Mutating a minibinder against a Pseudomonas diguanylate cyclase

The target, a Pseudomonas diguanylate cyclase: MALLMLDIDRFKLINDNWGHSTGDEVLKHLATLCSALVRPQDLMARYGGEEFCVLMPGIGIEQASVMAETLRAAVAQSVCLPNPQTMLSTAPSPEVRLTISIGVAELLQDDCHSLEELVARADRRLYAAKQNGRNQVVADDALVAMRQT

The starting binder, 67 residues long: MKTQSEKEEVKAKLEAFAAIINKGVDGEPLSAEEKLELFKEYGFELYKAAIENGYTDEEIKEIFERN

Predicted structure:
């Protein structure tokens, strides 16, 4: 059982430049795009303000990492077309382009004993993905450990 | 050591859980938040019990796909 933790890169910048109504449309765009790419039995849920999780029953770390990279690439290639009537008049563009960072954890390989432990492992790897330059997947603690020194 | 009866019982529970996740209750689909709560309360331990009874990730994946 694998878990992906996803976060929108530089979401504050999107809200500041396009406004919060556009930020909400970007969250919906992400949810719609990613939900269309995961399996029907996968669970995609909003976990926080700009964070999403994907729970993948019966999927190991290797297949979960392939899915995470698929989601990352699809988001990076996508364009959000928000309602022009609700965006700031000073918005830089009628279109919003975005990336996500993803942390991946797996129940057995990462020796997790609860959903909370699985989430905490994926969240630490998500933080490492952001620290490594964003727009990337981290599924291994080697980069996380280096960042903590 | 697990018996064949214990293995069959865990499979039946996992199939019932998968059907709830995929199809909902009484024809009403669950929200993503409700599904996450069910995984927290029941699904995680049931998944671990399936692994302990010798089910592979591929067998569990097939259970979720078929139900």
């Amino acid at each position: 059982m694998a878990l992906l933790m996803l976060d929108i890169d530089r979401f504050k910048l999107i809200n500041d430049n396009w406004g919060h109504s556009t930020g909400d449309e970007v969250l919906k765009h992400l949810a719609t795009l990613c939900s269309a790419l995961v399996r029907p039995q996968d669970l995609m849920a909003r976990y926080g303000g700009e964070e999403f999780c994907v729970l993948m029953p019966g999927i190991g770390i290797e297949q979960a990492s392939v899915m995470a990279e698929t989601l990352r690439a699809a988001v990076a290639q996508s364009v959000c077309l928000p309602n022009p009537q609700t965006m700031l008049s000073t918005a830089p563009s009628p279109e919003v382009r975005l990336t996500i960072s993803i942390g991946v954890a797996e129940l057995l390989q990462d020796d997790c004993h609860s959903l909370e432990e699985l989430v905490a492992r994926a969240d630490r790897r998500l933080y490492a993905a952001k620290q490594n330059g964003r727009n990337q997947v981290v599924a291994d603690d080697a980069l996380v450990a280096m960042r903590q020194t | 050591m697990k018996t064949q009866s214990e293995k069959e019982e865990v499979k039946a529970k996992l199939e019932a859980f998968a059907a709830i996740i995929n199809k909902g209750v009484d024809g009403e689909p669950l929200s993503a938040e409700e599904k996450l709560e069910l995984f927290k309360e029941y699904g995680f331990e049931l998944y671990k019990a399936a692994i302990e009874n010798g089910y592979t990730d591929e067998e569990i994946k097939e259970i979720f796909e078929r139900n």

The site combines a largely nonpolar patch of the target (Met1, Leu43, Ala45, Leu55, Pro57, Leu107, Leu108 and Leu115) with polar groups, including Arg39, Gln41, Glu106 and the exposed backbone of Gly58. The binder meets it with its second and third helices. All structures and binding effects described here are computed predictions, not measurements. Each candidate is made from the best design so far, called the template, and compared with it.

The first candidate changes binder Ala32, which rests against target Ala45, to Asn. Predicted affinity stays at about the template's level. The new amide touches target Met44 and hydrogen-bonds to its backbone, but the Ala45 contact goes, perhaps an even trade. The template stands.

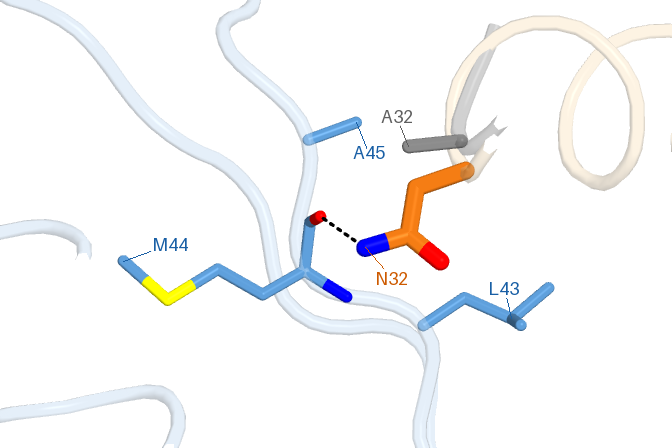
Ala32 to Asn near target Leu43, Met44 and Ala45, with the old side chain gray, the new one orange and target residues blue. Only one of the repeated predictions is pictured each time, with dashes for its possible hydrogen bonds; the text follows the consensus of the predictions, so the two can differ.

Binder Asp57, in the third helix, lies against target Gly58 and near the like charge of Glu106. Mutating Asp57 to Gln greatly boosts predicted affinity. Gln57 hydrogen-bonds to Glu106 and the Met1 backbone of the target, and touches Leu108. The longer, neutral side chain probably helps both by removing repulsion and by supplying a hydrogen-bond donor, which aspartate lacks. This candidate becomes the template.

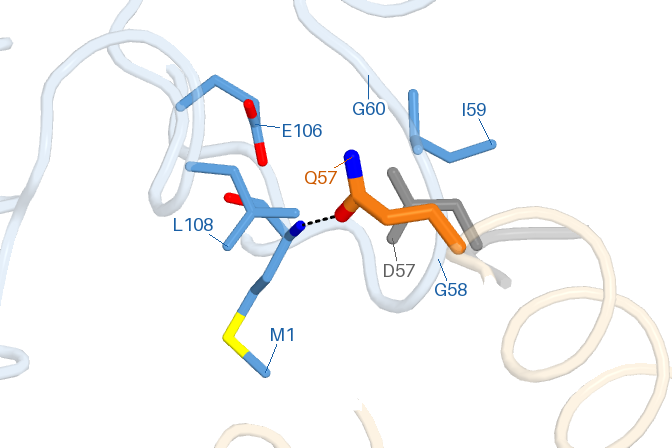
Asp57 to Gln, with target Met1, Gly58, Glu106 and Leu108.

The next candidate combines Val25 to Ala, in a loop with no lasting target contact, and Phe44 to Val, where the second-helix ring touches target Leu107, His113, Ser114 and Leu115. Predicted affinity rises sharply. Val44 keeps all these contacts except His113, and Ala25 makes none. Binder Lys40 now reaches target Glu116, Lys48 shifts its backbone hydrogen bond from target His113 to Cys112, and Gln57 loses its bond to Glu106. A smaller residue at 44 may let the helix seat better, although neither mutation is tested alone. Both enter the template.

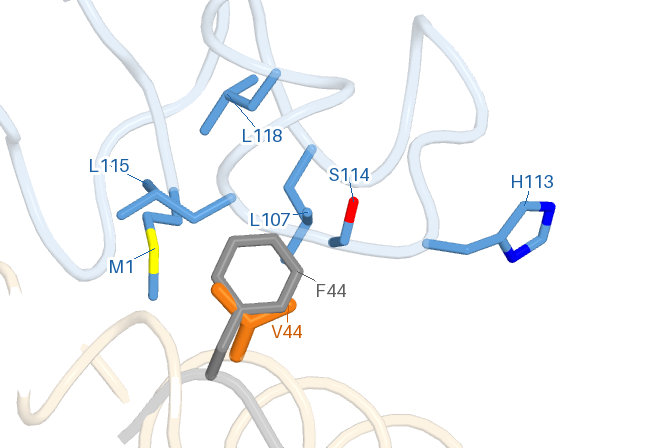
Phe44 to Val, with target Leu107, His113, Ser114 and Leu115.

Binder Ile20, in the first helix and clear of the target, is changed to Lys. Against the template, this candidate ranks about equally for predicted binding. Lys20 also stays clear. A salt bridge between binder Glu65 and target Arg39 disappears at no evident cost, and the template is kept.

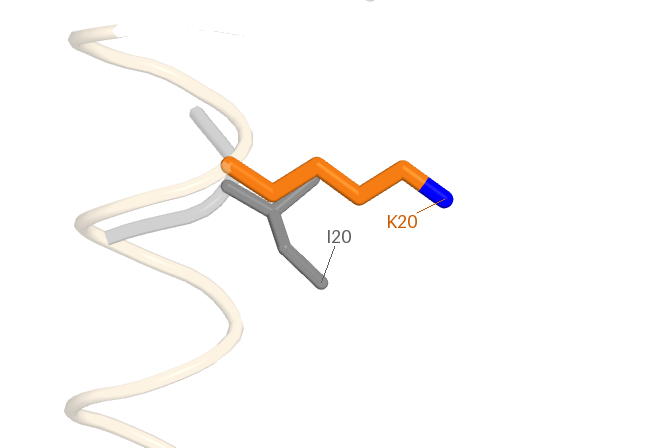
Ile20 to Lys, with no target residue near enough to draw.

Binder Glu37 belongs to the second helix but has no steady partner on the target. Glu37 to Ala proves neutral for predicted binding and is not adopted. Alanine makes no contact either, so this charge appears dispensable.

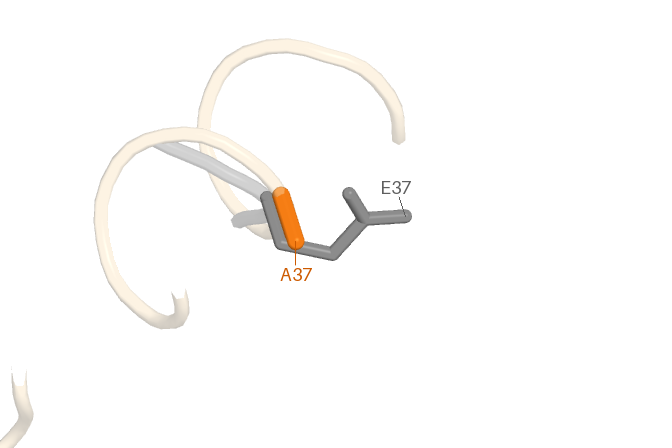
Glu37 to Ala, with no target residue in range.

Lys40 to Val is next paired with Tyr47 to Trp. Binder Lys40 lies against target Leu115 and forms a salt bridge with Glu116, while Tyr47 touches Met1, Gly58 and Leu107 and hydrogen-bonds to the backbones of the first two. Predicted affinity is greatly diminished, and the template stays. No reliable pose emerges, so new contacts cannot be described. Valine lacks the charge and tryptophan the hydroxyl, and either loss, or the larger ring, could be responsible.

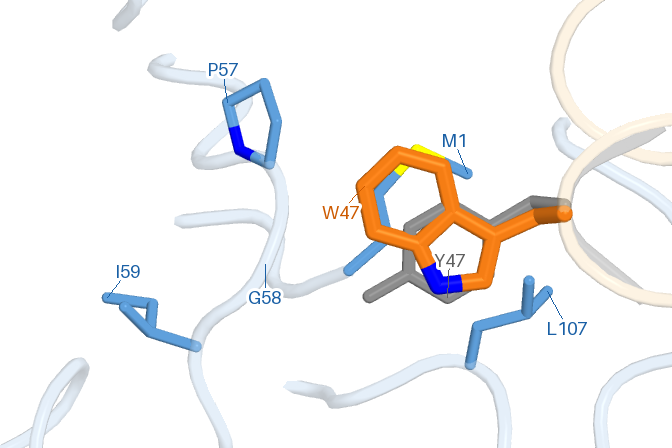
Tyr47 to Trp, with target Met1, Pro57, Gly58 and Leu107.

Asn67, the binder's C-terminal residue, makes no regular contact with the target. Mutating Asn67 to Met leaves predicted affinity essentially unchanged. Methionine finds no partner either, which probably explains the result, and the mutation is set aside.

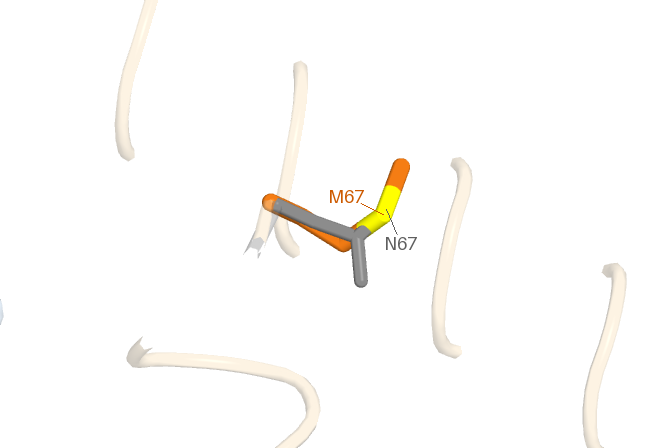
Asn67 to Met, with no target residue close enough to show.

Another candidate joins Ala32 to Leu, beside target Ala45, with Lys40 to Ala, at the contact with target Leu115 and Glu116. Predicted affinity falls, and the template is retained. Leu32 touches Leu43 and Met44 instead of Ala45, and Ala40 keeps Leu115 but gives up the salt bridge. Binder Phe39 gains target Leu43, while binder Leu36 loses Cys53. The missing charge pair or a shift caused by the bulkier leucine could account for the decline.

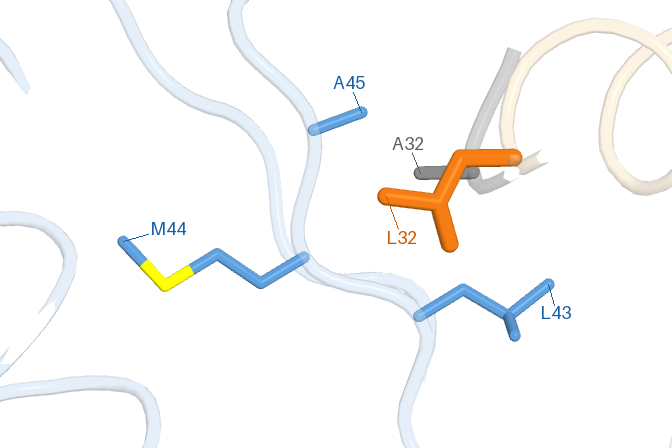
Ala32 to Leu, with target Leu43, Met44 and Ala45.

Binder Ala49, a second-helix residue that does not engage the target, is changed to Leu. The candidate ranks level with the template for predicted binding and does not replace it. Leu49 remains out of contact, so its extra nonpolar surface presumably has nothing to bind.

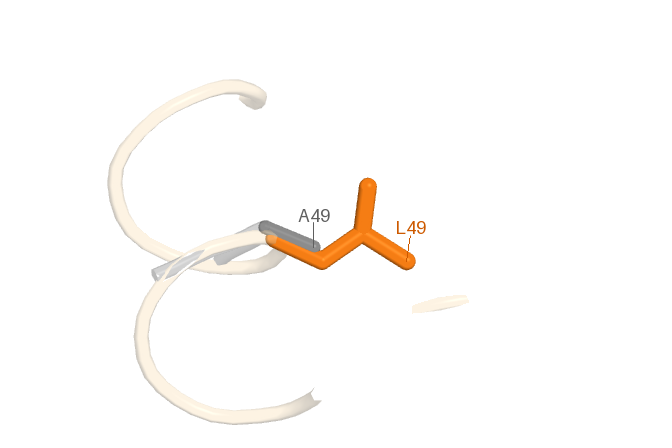
Ala49 to Leu, with no target residue nearby to draw.

Binder Ile51, further along that helix, leans on target Leu108. Ile51 to Thr is a neutral change for predicted binding, leaving the template in place. The smaller, more polar threonine still touches Leu108, suggesting that this contact does not need a full hydrophobic side chain.

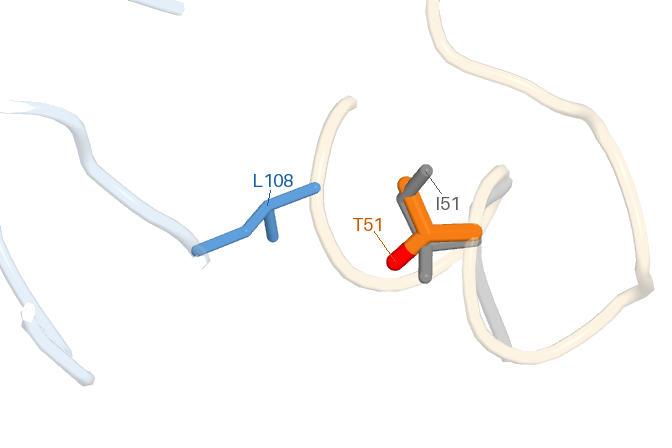
Ile51 to Thr beside target Leu108.

Phe39 to Leu is tried together with Lys40 to Ile. Binder Phe39 covers target Met1, Leu55 and Pro57, and Lys40 meets Leu115 and Glu116. Predicted affinity drops far below that of the template, which is kept. The model cannot place this candidate with confidence. Leucine may fill the nonpolar patch less well than a ring, and isoleucine cannot pair with Glu116, but the two effects are not separable.

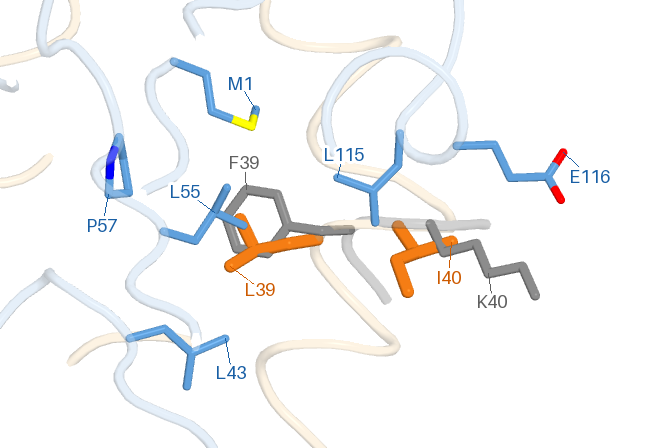
Phe39 to Leu and Lys40 to Ile, with target Met1, Leu55, Pro57, Leu115 and Glu116.

Binder Ile51, the neighbor of target Leu108, is now changed to Asn. The mutation spares predicted affinity without improving it, so the template stands. Asn51 still touches Leu108, which binder Tyr47 now also reaches. Binder Lys48 settles against target His113, and Gln57 regains its bond to Glu106. As with threonine, the result suggests an undemanding position.

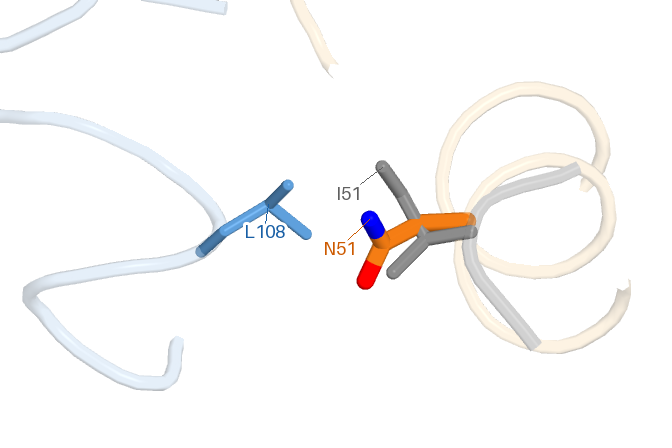
Ile51 to Asn beside target Leu108.

Binder Val44 sits against target Leu107, Ser114 and Leu115. With Val44 to Ile, predicted affinity holds steady, and valine is kept. Isoleucine preserves all three contacts and adds Met1, while the bridge from binder Glu65 to target Arg39 lapses. There seems to be room for one more carbon on a beta-branched side chain, one that forks next to the backbone.

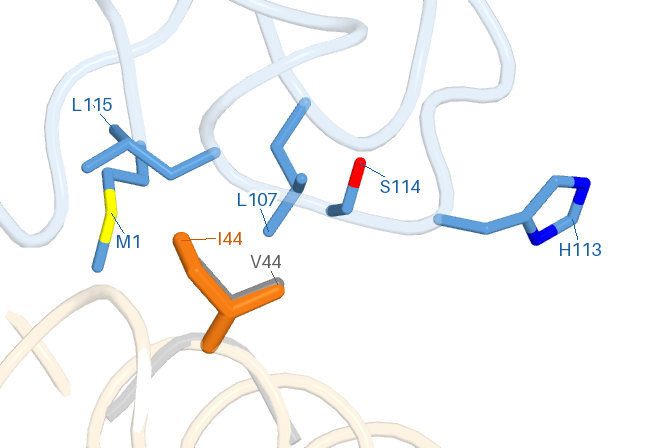
Val44 to Ile, with target Met1, Leu107, Ser114 and Leu115.

Ala32 to Leu, at the contact with target Ala45, is combined with Val44 to Leu, facing target Leu107, Ser114 and Leu115. This candidate ranks far below the template for predicted binding and is discarded. Leu32 adds Leu43 and Met44, and Leu44 trades Leu115 for Met1. Binder Phe39 gains target Leu43 and Gln57 bonds to Glu106, but Lys40 loses Leu115 and Leu36 again loses Cys53. The two leucines may displace the second helix, though neither can be blamed alone.

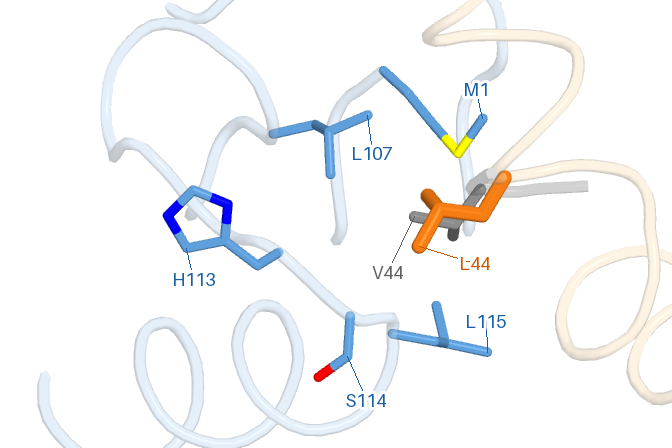
Val44 to Leu, with target Met1, Leu107, Ser114 and Leu115.

Binder Gln57 touches target Gly58 and hydrogen-bonds to the Met1 backbone. Gln57 to Met is a large downgrade for predicted binding, and glutamine stays. Methionine touches Leu108 but makes no hydrogen bond. Binder Tyr47 also reaches Leu108 and loses its bond to Gly58, while Phe64 and Glu65 engage target Gln41 and the Arg39 bridge breaks. Since methionine is also uncharged, glutamine's advantage probably involves its amide as well as its neutrality.

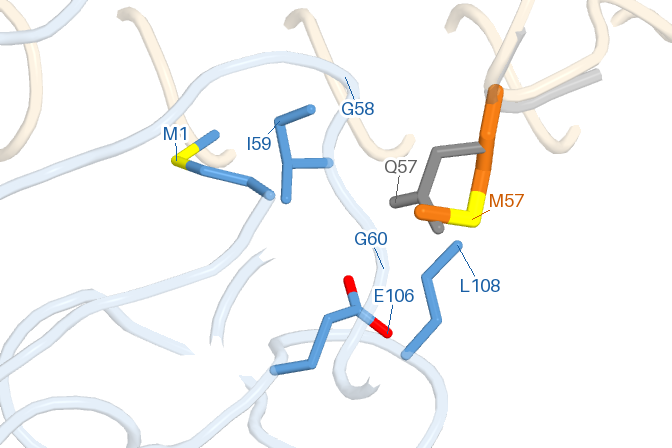
Gln57 to Met, with target Met1, Gly58, Glu106 and Leu108.

Leu36 to Asn is paired with Phe64 to Met. Binder Leu36 nestles against target Leu43, Ala45 and Cys53, and Phe64 lies on Pro57. Predicted affinity is much diminished, and the template remains. No dependable pose is found. A polar amide would suit the nonpolar patch poorly, and methionine lacks a flat ring to lay over proline, so either mutation may contribute.

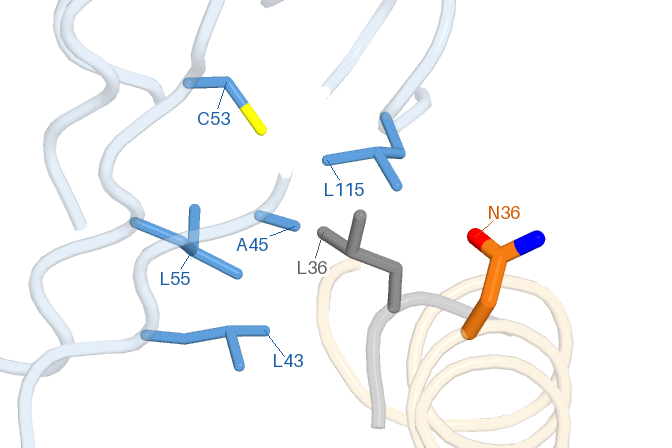
Leu36 to Asn, overlaid on the template's pose, with target Leu43, Ala45, Cys53, Leu55 and Leu115.

The best design carries Val25 to Ala, Phe44 to Val and Asp57 to Gln. Its interface is confidently modelled, and its predicted binding is far better than that of the starting binder.

Its sequence: MKTQSEKEEVKAKLEAFAAIINKGADGEPLSAEEKLELFKEYGVELYKAAIENGYTQEEIKEIFERN

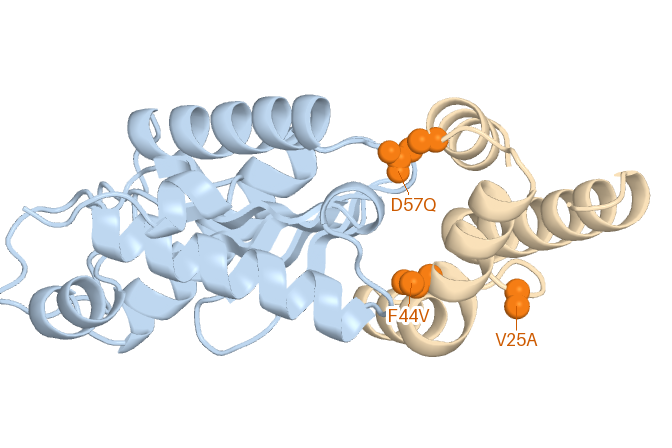
The whole final complex, with the target pale blue, the binder pale orange and the side chains that differ from the start as orange spheres.

For this target, the predictions most clearly favor a neutral hydrogen-bond donor at binder position 57, with Gln reaching the target's Met1 backbone, and disfavor Asp or Met there. At binder position 44, they favor a compact, beta-branched Val or Ile against target Leu107 and Leu115, although Phe and Leu are compared with Val only in double mutants.

Paired mutations also support keeping the binder's Leu36, Phe39 and Phe64 on the nonpolar patch, Tyr47 bonded to the target backbone, and Lys40 opposite target Glu116. Every candidate that replaces Lys40 or places Leu at 32 has weaker predicted binding, so both are best avoided, though neither is isolated. Binder positions 32 and 51 accept small polar residues, and the substitutions at 20, 37, 49 and 67, which do not touch the target, make little predicted difference.